Scientist: How does a helical minibinder grip a surface where greasy side chains lie among acidic ones? It has to cover the hydrophobic patches without stranding charges away from water. The target is a response regulator from Bacteroidota.

Target: MTMYEQTIGCFFKSILIIDDDHELLCSLRDLLVSEGYTVDTASNGREGMEKQMAKPFDLIITDIVMPEEDGLEVIMEVRSANPDTKVIAISGGGYFPSRDYLLMAKELGANLVLCKPFDSISFLSSVKRILNSIETI

Starting binder: SEEERYRRQLRMMRKLLRLFRAMLERLGGDEEIKEFLDRFLDLAEEFLEAPPEDREEIMKKIMKVALEAIEYYRRMREARQ

Backbone model:
């Protein structure tokens, strides 16, 4: 029956979104939940890593150009502690970061970097691709 | 504004300093990372003393040193695997 299939289908992926922009966090969370993902949020890297360590996620989506600290440190820590967790790094608006900063995120082990602003269709396509891809790292 | 840009550059340097410390911790006080950190700190001092017109060029040098250190760190991390 459908409930039993939904229980077995709990192979759906879990996602953590880290961003200090509350409006964006809520928007992205609602979008991903509507697609069937289990989603949690954090407003900074420390909160995010506490949640990751308590229960590792399949994907972390983290802002790397926050006025606060932690975006690049999140990538570094995840690659070291939980190498199976995928990471999408989100950069801020078009005036910053520099190309070098995006390269730093990629070199630290982000699986993908997305520049704000991005549309919902492109965002969802990227999430699905990362979660369904064979990891070549 | 120029003041907003300056404050953002200062925050970036703080963020990079934390990153250097994290790399040192993970590589057990690696000597090459220490040399990168020393170069970073010299450039950071230069940045803080520089007139506004020189800041962007110094920040480019800072970002380059940080990127080189990250590339080295990645290689050392991969070599352990």
């Amino acid at each position: 029956m459908t409930m039993y299939e939904q229980t077995i289908g709990c192979f759906f992926k879990s996602i953590l979104i880290i961003d200090d922009d509350h409006e964006l966090l809520c928007s992205l969370r609602d979008l991903l939940v509507s697609e069937g993902y289990t989603v949690d949020t954090a407003s900074n890297g420390r909160e995010g890593m506490e949640k990751q360590m308590a229960k590792p996620f399949d994907l972390i989506i983290t802002d790397i150009v926050m006025p606060e600290e932690d975006g690049l440190e999140v990538i570094m820590e995840v690659r070291s502690a939980n190498p199976d967790t995928k990471v999408i790094a989100i950069s801020g608006g078009g005036y910053f970061p520099s190309r070098d900063y995006l390269l730093m995120a990629k070199e630290l082990g982000a699986n993908l970097v997305l520049c704000k602003p991005f549309d919902s269709i492109s965002f969802l396509s990227s999430v699905k691709r990362i979660l369904n891809s064979i990891e070549t790292i | 504004s120029e003041e907003e840009r300056y404050r953002r550059q200062l925050r970036m340097m703080r963020k990079l300093l934390r990153l250097f410390r994290a790399m040192l911790e993970r590589l057990g006080g690696d000597e090459e990372i220490k040399e990168f950190l020393d170069r970073f700190l010299d450039l950071a001092e230069e940045f803080l003393e520089a007139p506004p017109e020189d800041r962007e060029e110094i920040m480019k040098k800072i970002m380059k040193v940080a990127l080189e250190a990250i590339e080295y760190y990645r290689r050392m991390r991969e070599a352990r695997q």

Colleague: Every structure and binding effect here is computed; none is measured. The design lays helices 1 and 3 across the target's M76, M104 and L108, near its acidic E73, E77 and E107. Throughout, mutated residues are the binder's, and the residues they touch are the target's.

Scientist: The first trial combines R11→T, L16→E and R77→A. R11 rests on P67, L16 on M104, and R77 hydrogen-bonds to L108's backbone. What happens to affinity?

Colleague: Predicted affinity decreases sharply, and no reliable pose emerges. Glutamate beside greasy M104 is a plausible cause, though alanine also cannot make that hydrogen bond.

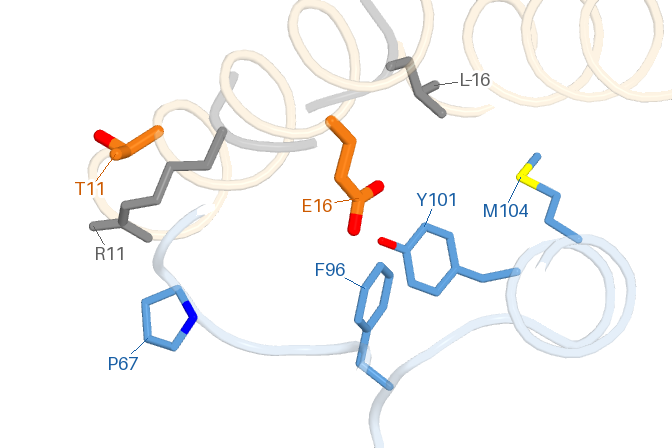
L16→E and R11→T overlaid on the earlier pose near P67 and M104, with old side chains gray, new ones orange and target residues blue. In every panel, a dashed line is a polar contact in that particular model; the text counts only contacts that most of the models share.

Scientist: Next come R18→M, L19→V and R77→Y. R18 forms a salt bridge with E73, L19 sits against L72, M76 and L108, and R77 holds L108's backbone. Which direction does binding move?

Colleague: Far downward in the prediction, with the placement uncertain. Methionine cannot pair with an acid, and valine may be too short for leucine's seat.

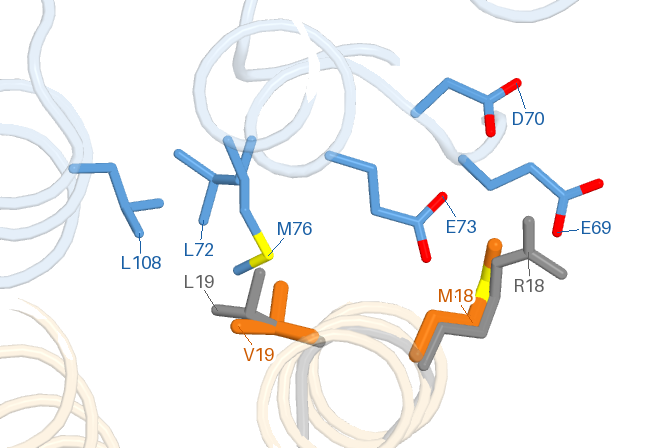
L19→V and R18→M overlaid on the earlier pose near L72, E73, M76 and L108.

Scientist: Do A66→K, I70→V and Y73→F hurt or help? A66 grazes M104, I70 contacts M104, E107 and L108, and Y73 lies on M76 and L108.

Colleague: They are predicted to hurt badly, leaving no trustworthy complex. Two are conservative, so I suspect the long, charged lysine crowds M104.

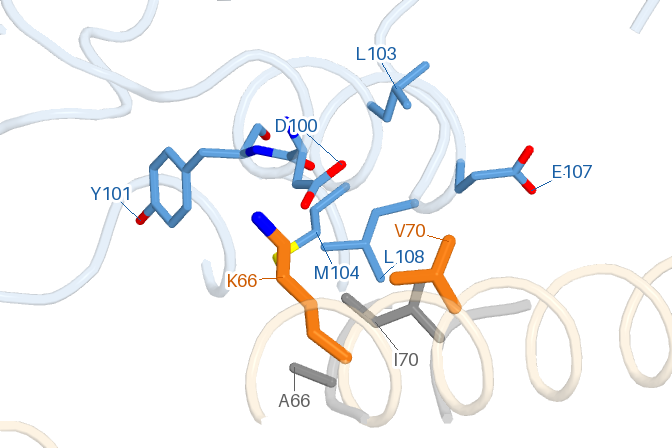
I70→V and A66→K overlaid on the earlier pose near M104, E107 and L108.

Scientist: Could you check whether R18→Y, L19→R and M23→Y give the target a stronger partner? R18 pairs with E73, while L19 and M23 both cover M76.

Colleague: No, a much weaker one is expected, without a settled pose. Arginine probably brings charge into the hydrophobic center just as the salt bridge is removed.

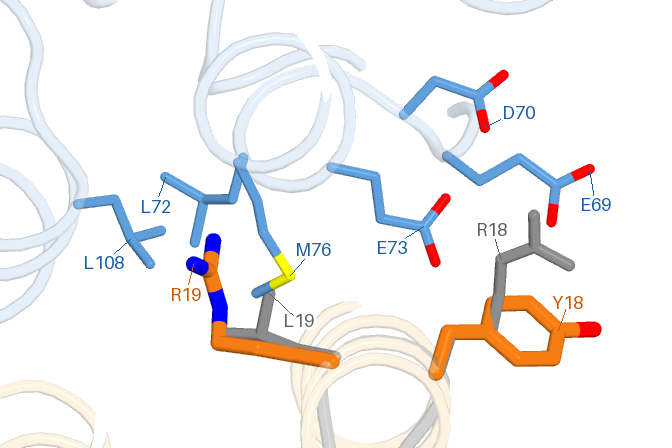
L19→R and R18→Y overlaid on the earlier pose near L72, E73 and M76.

Scientist: Is the R26→M, G29→D, M63→E variant weaker or stronger? R26 leans on M76 and E77, loop residue G29 has no lasting contact, and M63 meets Y101 and M104.

Colleague: Weaker, the model suggests. M26 keeps both neighbors, and D29 stays clear. E63 hydrogen-bonds to S98 but approaches acidic D100, and the binder's R77 loses its backbone bond. Removing positive charge while adding negative may suit this acidic surface poorly.

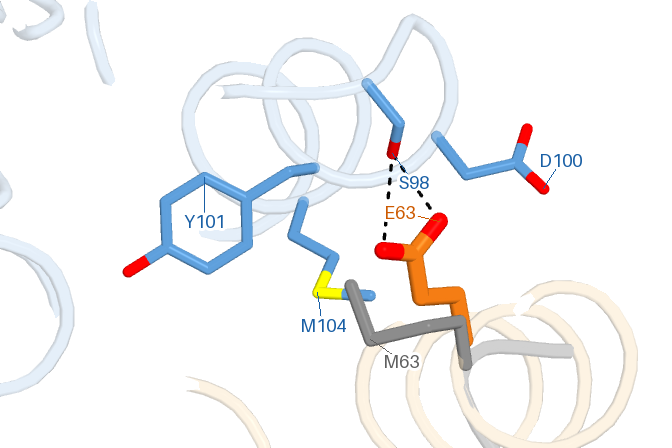
M63→E beside S98, D100, Y101 and M104.

Scientist: Evaluate R8→F with R18→Y. R8 lies against Y95 and F96, and R18 bridges to E73.

Colleague: Computed affinity decreases, and the docking is unclear. An extra aromatic ring apparently cannot make up for losing the arginines, although their contributions are not separated.

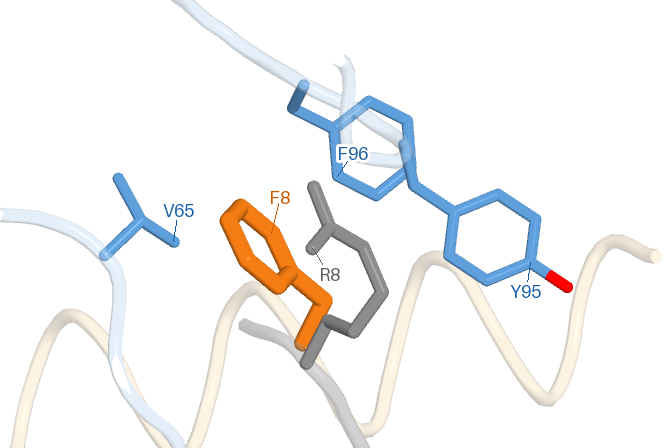
R8→F near V65, Y95 and F96.

Scientist: Which way does binding go with E45→S and R74→K? E45, on helix 2, makes no steady contact; R74 packs against E107 and pairs with its charge.

Colleague: Nowhere; the prediction stays about flat. S45 remains uninvolved, and K74 keeps the salt bridge without the packing, so either cation seems adequate. Neither mutation is kept.

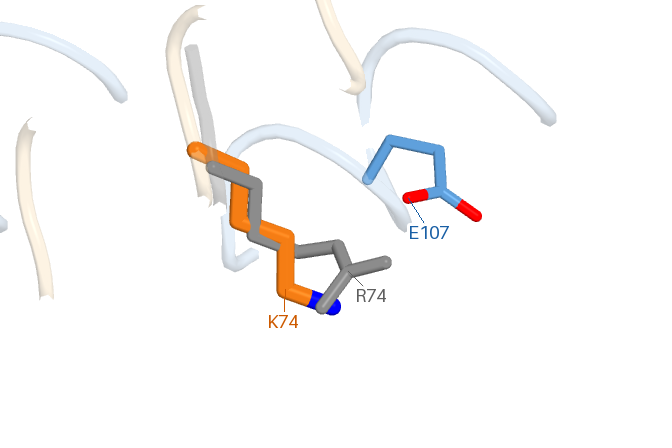
R74→K beside E107.

Scientist: Say whether K15→R, L16→K and L67→M hurt or help. K15 brushes the loop around E68, L16 touches M104, and L67 touches L103 and M104.

Colleague: They hurt in the model, which cannot place the binder confidently. Both charges tried at position 16 now accompany losses, hinting that M104 prefers a nonpolar neighbor.

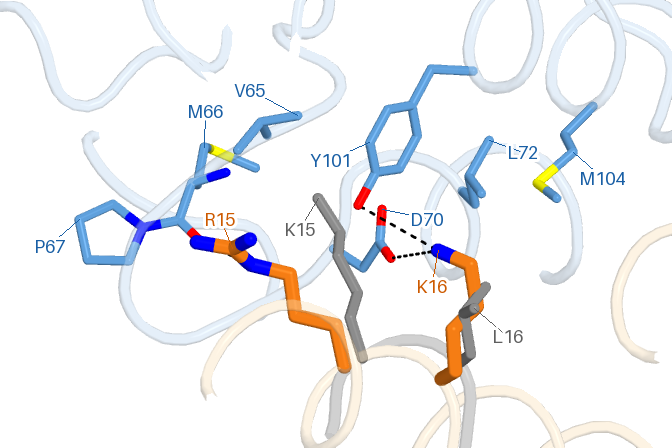
K15→R and L16→K near V65, D70, Y101 and M104.

Scientist: Would R11→F, K15→E and Y73→Q make a stronger partner? The old residues meet P67, the acidic loop, and M76 with L108, respectively.

Colleague: No, a far weaker one by prediction, with no dependable pose. Glutamate could be repelled by the loop, and glutamine gives up a ring covering hydrophobic surface.

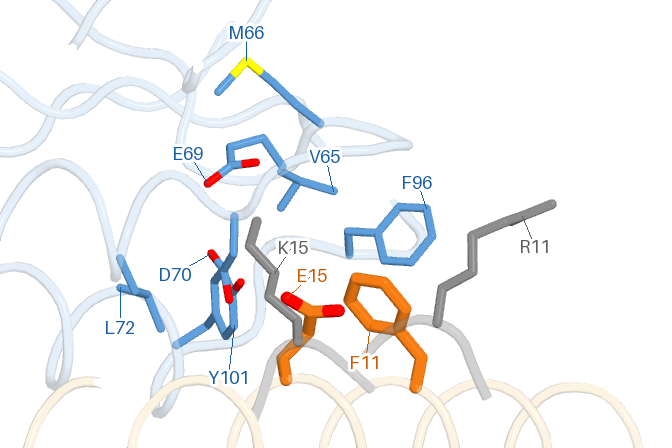
K15→E and R11→F near E69, D70 and F96.

Scientist: Are R26→Q and Y73→F together weaker or stronger? R26 touches M76 and E77; Y73 touches M76 and L108.

Colleague: Apparently neither, as modelled. Q26 retains only M76, while F73 keeps both contacts, suggesting that the tyrosine's hydroxyl is dispensable. The starting sequence remains the working design.

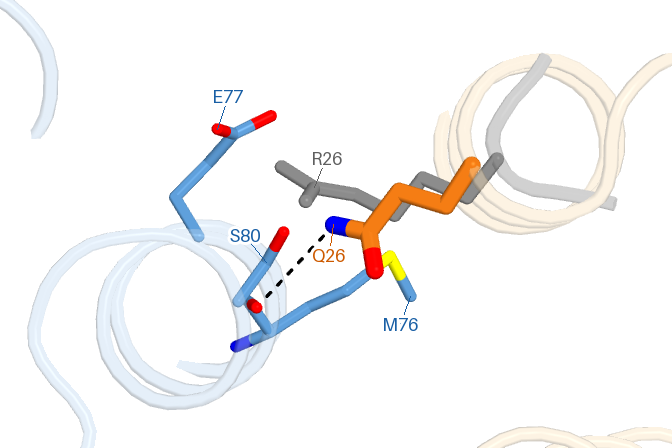
R26→Q near M76, E77 and S80.

Scientist: What do L16→A, L19→F and A66→N do to affinity? L16 and, lightly, A66 touch M104; L19 sits on L72, M76 and L108.

Colleague: Predicted affinity drops steeply, and the pose is unresolved. Shrinking one side chain while enlarging two may spoil the close fit between helices.

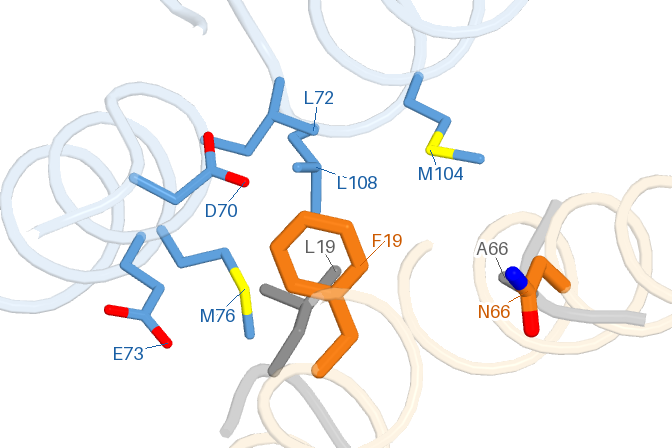
L19→F and A66→N near L72, M76, M104 and L108.

Scientist: Where does binding move with K15→E, L67→S and R77→N? K15 skims the acidic loop, L67 covers L103 and M104, and R77 reaches L108's backbone.

Colleague: Far downward, computationally, with no convincing arrangement. An acid again faces acids, and little polar serine probably leaves the hydrophobic patch uncovered.

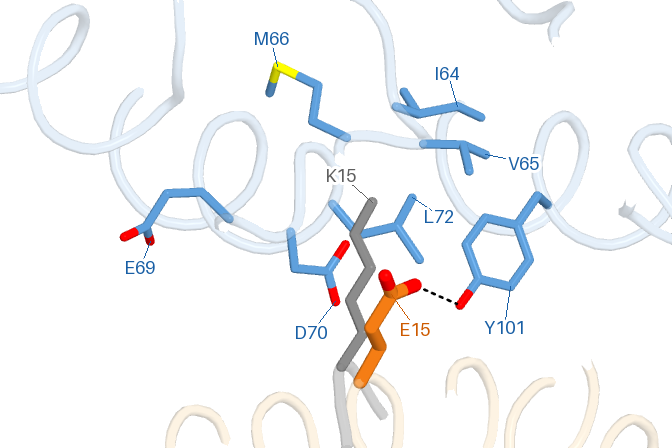
K15→E near V65, E69 and D70.

Scientist: At those same positions, with the same starting contacts, do K15→M, L67→F and R77→M hurt or help?

Colleague: Neither, by prediction, so they are dropped. M15 settles against I64, E69, L72 and Y101, F67 keeps leucine's partners, and M77 merely grazes S80. The lost backbone bond is either unnecessary or offset by new packing.

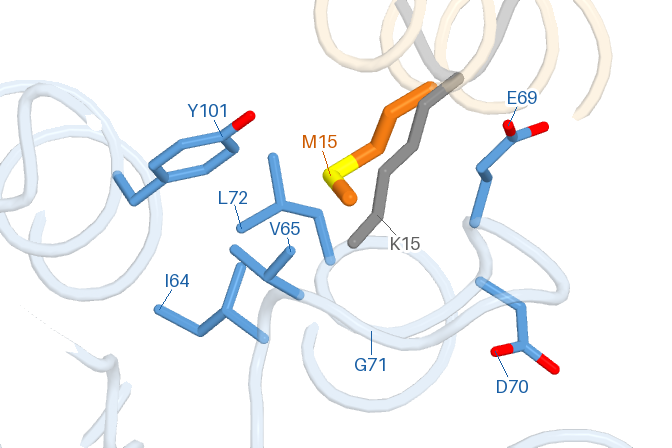
K15→M among I64, E69, L72 and Y101.

Scientist: Could you check whether A22→K, R26→K and M63→E yield a stronger partner? A22 touches M76, R26 touches M76 and E77, and M63 touches Y101 and M104.

Colleague: Yes, a stronger one is predicted, and all three enter the working design. Both lysines form salt bridges with E77 while their carbon chains rest on M76. E63 bonds to S98, still close to D100. Since M63→E also appeared in a losing trial, the lysines are the likelier explanation, though nothing isolates them.

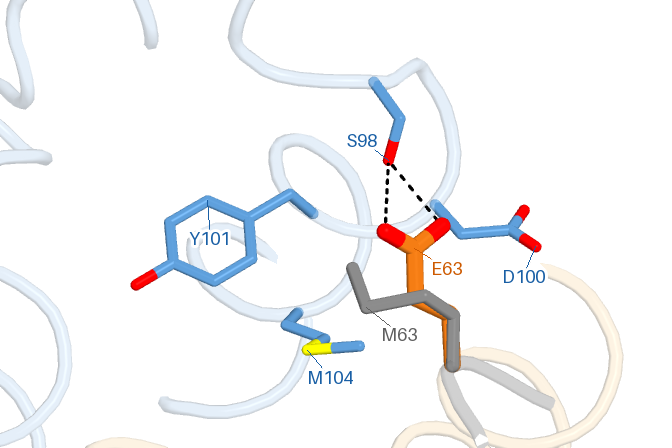
M63→E beside S98, D100 and M104.

Scientist: On that design, is K64→R with I70→V weaker or stronger? K64 hardly reaches D100; I70 contacts M104, E107 and L108.

Colleague: Stronger, it appears from the model, and both are carried forward. R64 makes a salt bridge with D100, plausibly supplying the gain, while V70 preserves isoleucine's contacts. Valine's acceptance here adds to the suspicion of A66→K earlier.

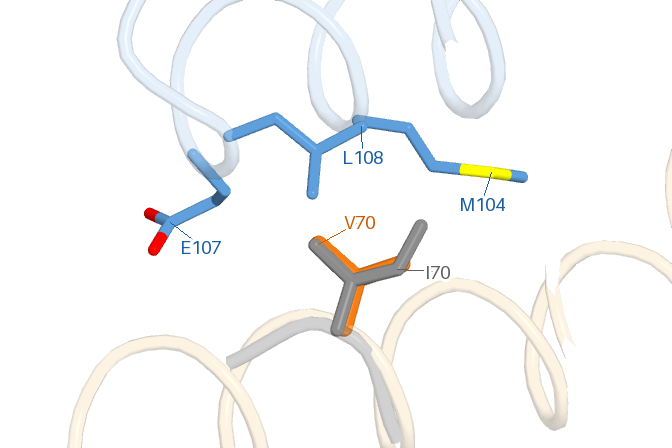
I70→V against M104, E107 and L108.

Scientist: Evaluate M12→F and L19→F. M12 rests on F96 and Y101, and L19 now on L72 and M76.

Colleague: Expected affinity decreases greatly. F12 keeps its partners and F19 adds E73 and L108, but the binder's K15 loses a hydrogen bond to E68's backbone, and its R8 leaves F96. The rings may wedge helix 1 out of position despite touching more.

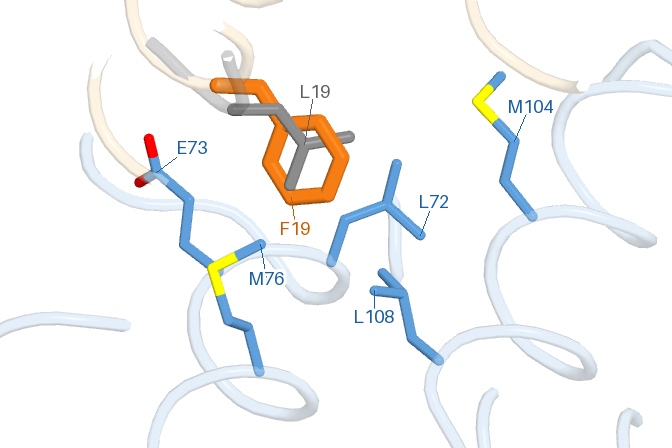
L19→F among L72, E73, M76 and L108.

Scientist: Which direction does binding take with R8→Q, M59→Y and E71→K? R8 touches F96, M59 has no persistent contact, and E71 lies against the like-charged E107.

Colleague: Upward in the prediction, so all three join the working design. Q8 still touches F96, Y59 stays off the target, and K71 rests on E107 without a salt bridge. Relief of repulsion is a reasonable guess, but the mutations arrive together.

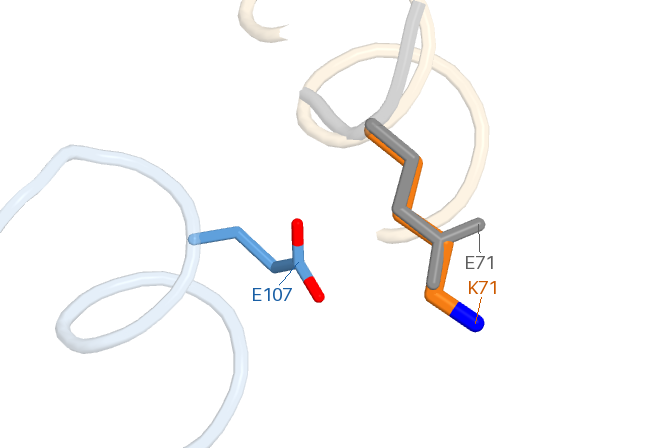
E71→K beside E107.

Scientist: Do R5→N, M12→F and E63→D help or hurt? R5 grazes F96, M12 contacts V65, F96 and Y101, and E63 bonds to S98 near D100.

Colleague: They are predicted to hurt. N5 packs against F96, F12 adds P97, and D63 keeps S98 while pressing on D100. Meanwhile the binder's L19 loses M76. Both trials containing F12 lose, perhaps because its bulk shifts the helix.

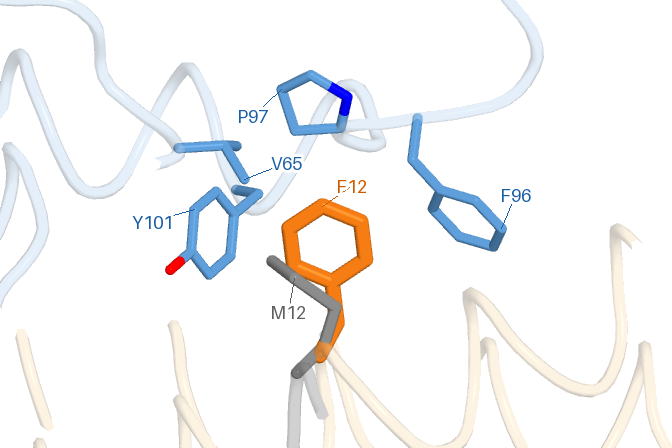
M12→F among V65, F96, P97 and Y101.

Scientist: Which design is best overall?

Colleague: The one carrying R8→Q, A22→K, R26→K, M59→Y, M63→E, K64→R, I70→V and E71→K. Its modelled interface is confident, and its predicted binding far exceeds the start's.

Final binder: SEEERYRQQLRMMRKLLRLFRKMLEKLGGDEEIKEFLDRFLDLAEEFLEAPPEDREEIYKKIERVALEAVKYYRRMREARQ

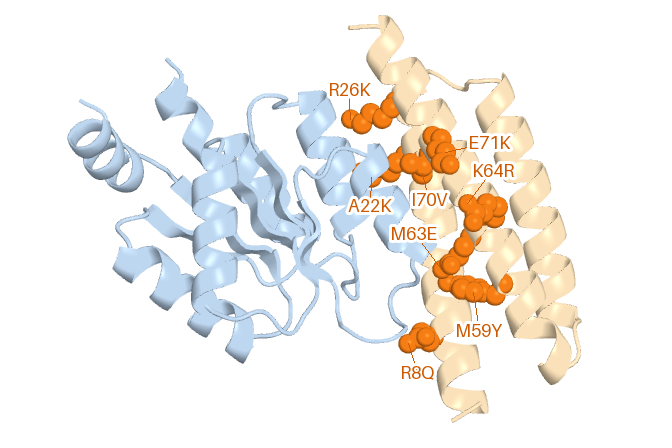
The final complex, with the target pale blue, the binder pale orange and changed side chains as orange spheres.

Scientist: So what does this target want from a binder?

Colleague: The predictions favor a snug hydrophobic center: the binder's M12 against F96 and Y101, L16 against M104, L19 against L72 and M76, and a small A66. Its position 67 accepts leucine or phenylalanine, 70 isoleucine or valine, and 73 tyrosine or phenylalanine.

Around that center, they favor binder cations facing the target's acids: R18 at E73, K22 and K26 at E77, R64 at D100, and K71 and a basic residue 74 at E107. The binder's K15 bonds to the loop backbone, although methionine seems tolerable there.

They disfavor charge at binder positions 16 and 19, an acid at 15, phenylalanine at 12 or 19, and polar replacements at 66, 67 or 73. Because the mutations come in groups, each preference remains an inference.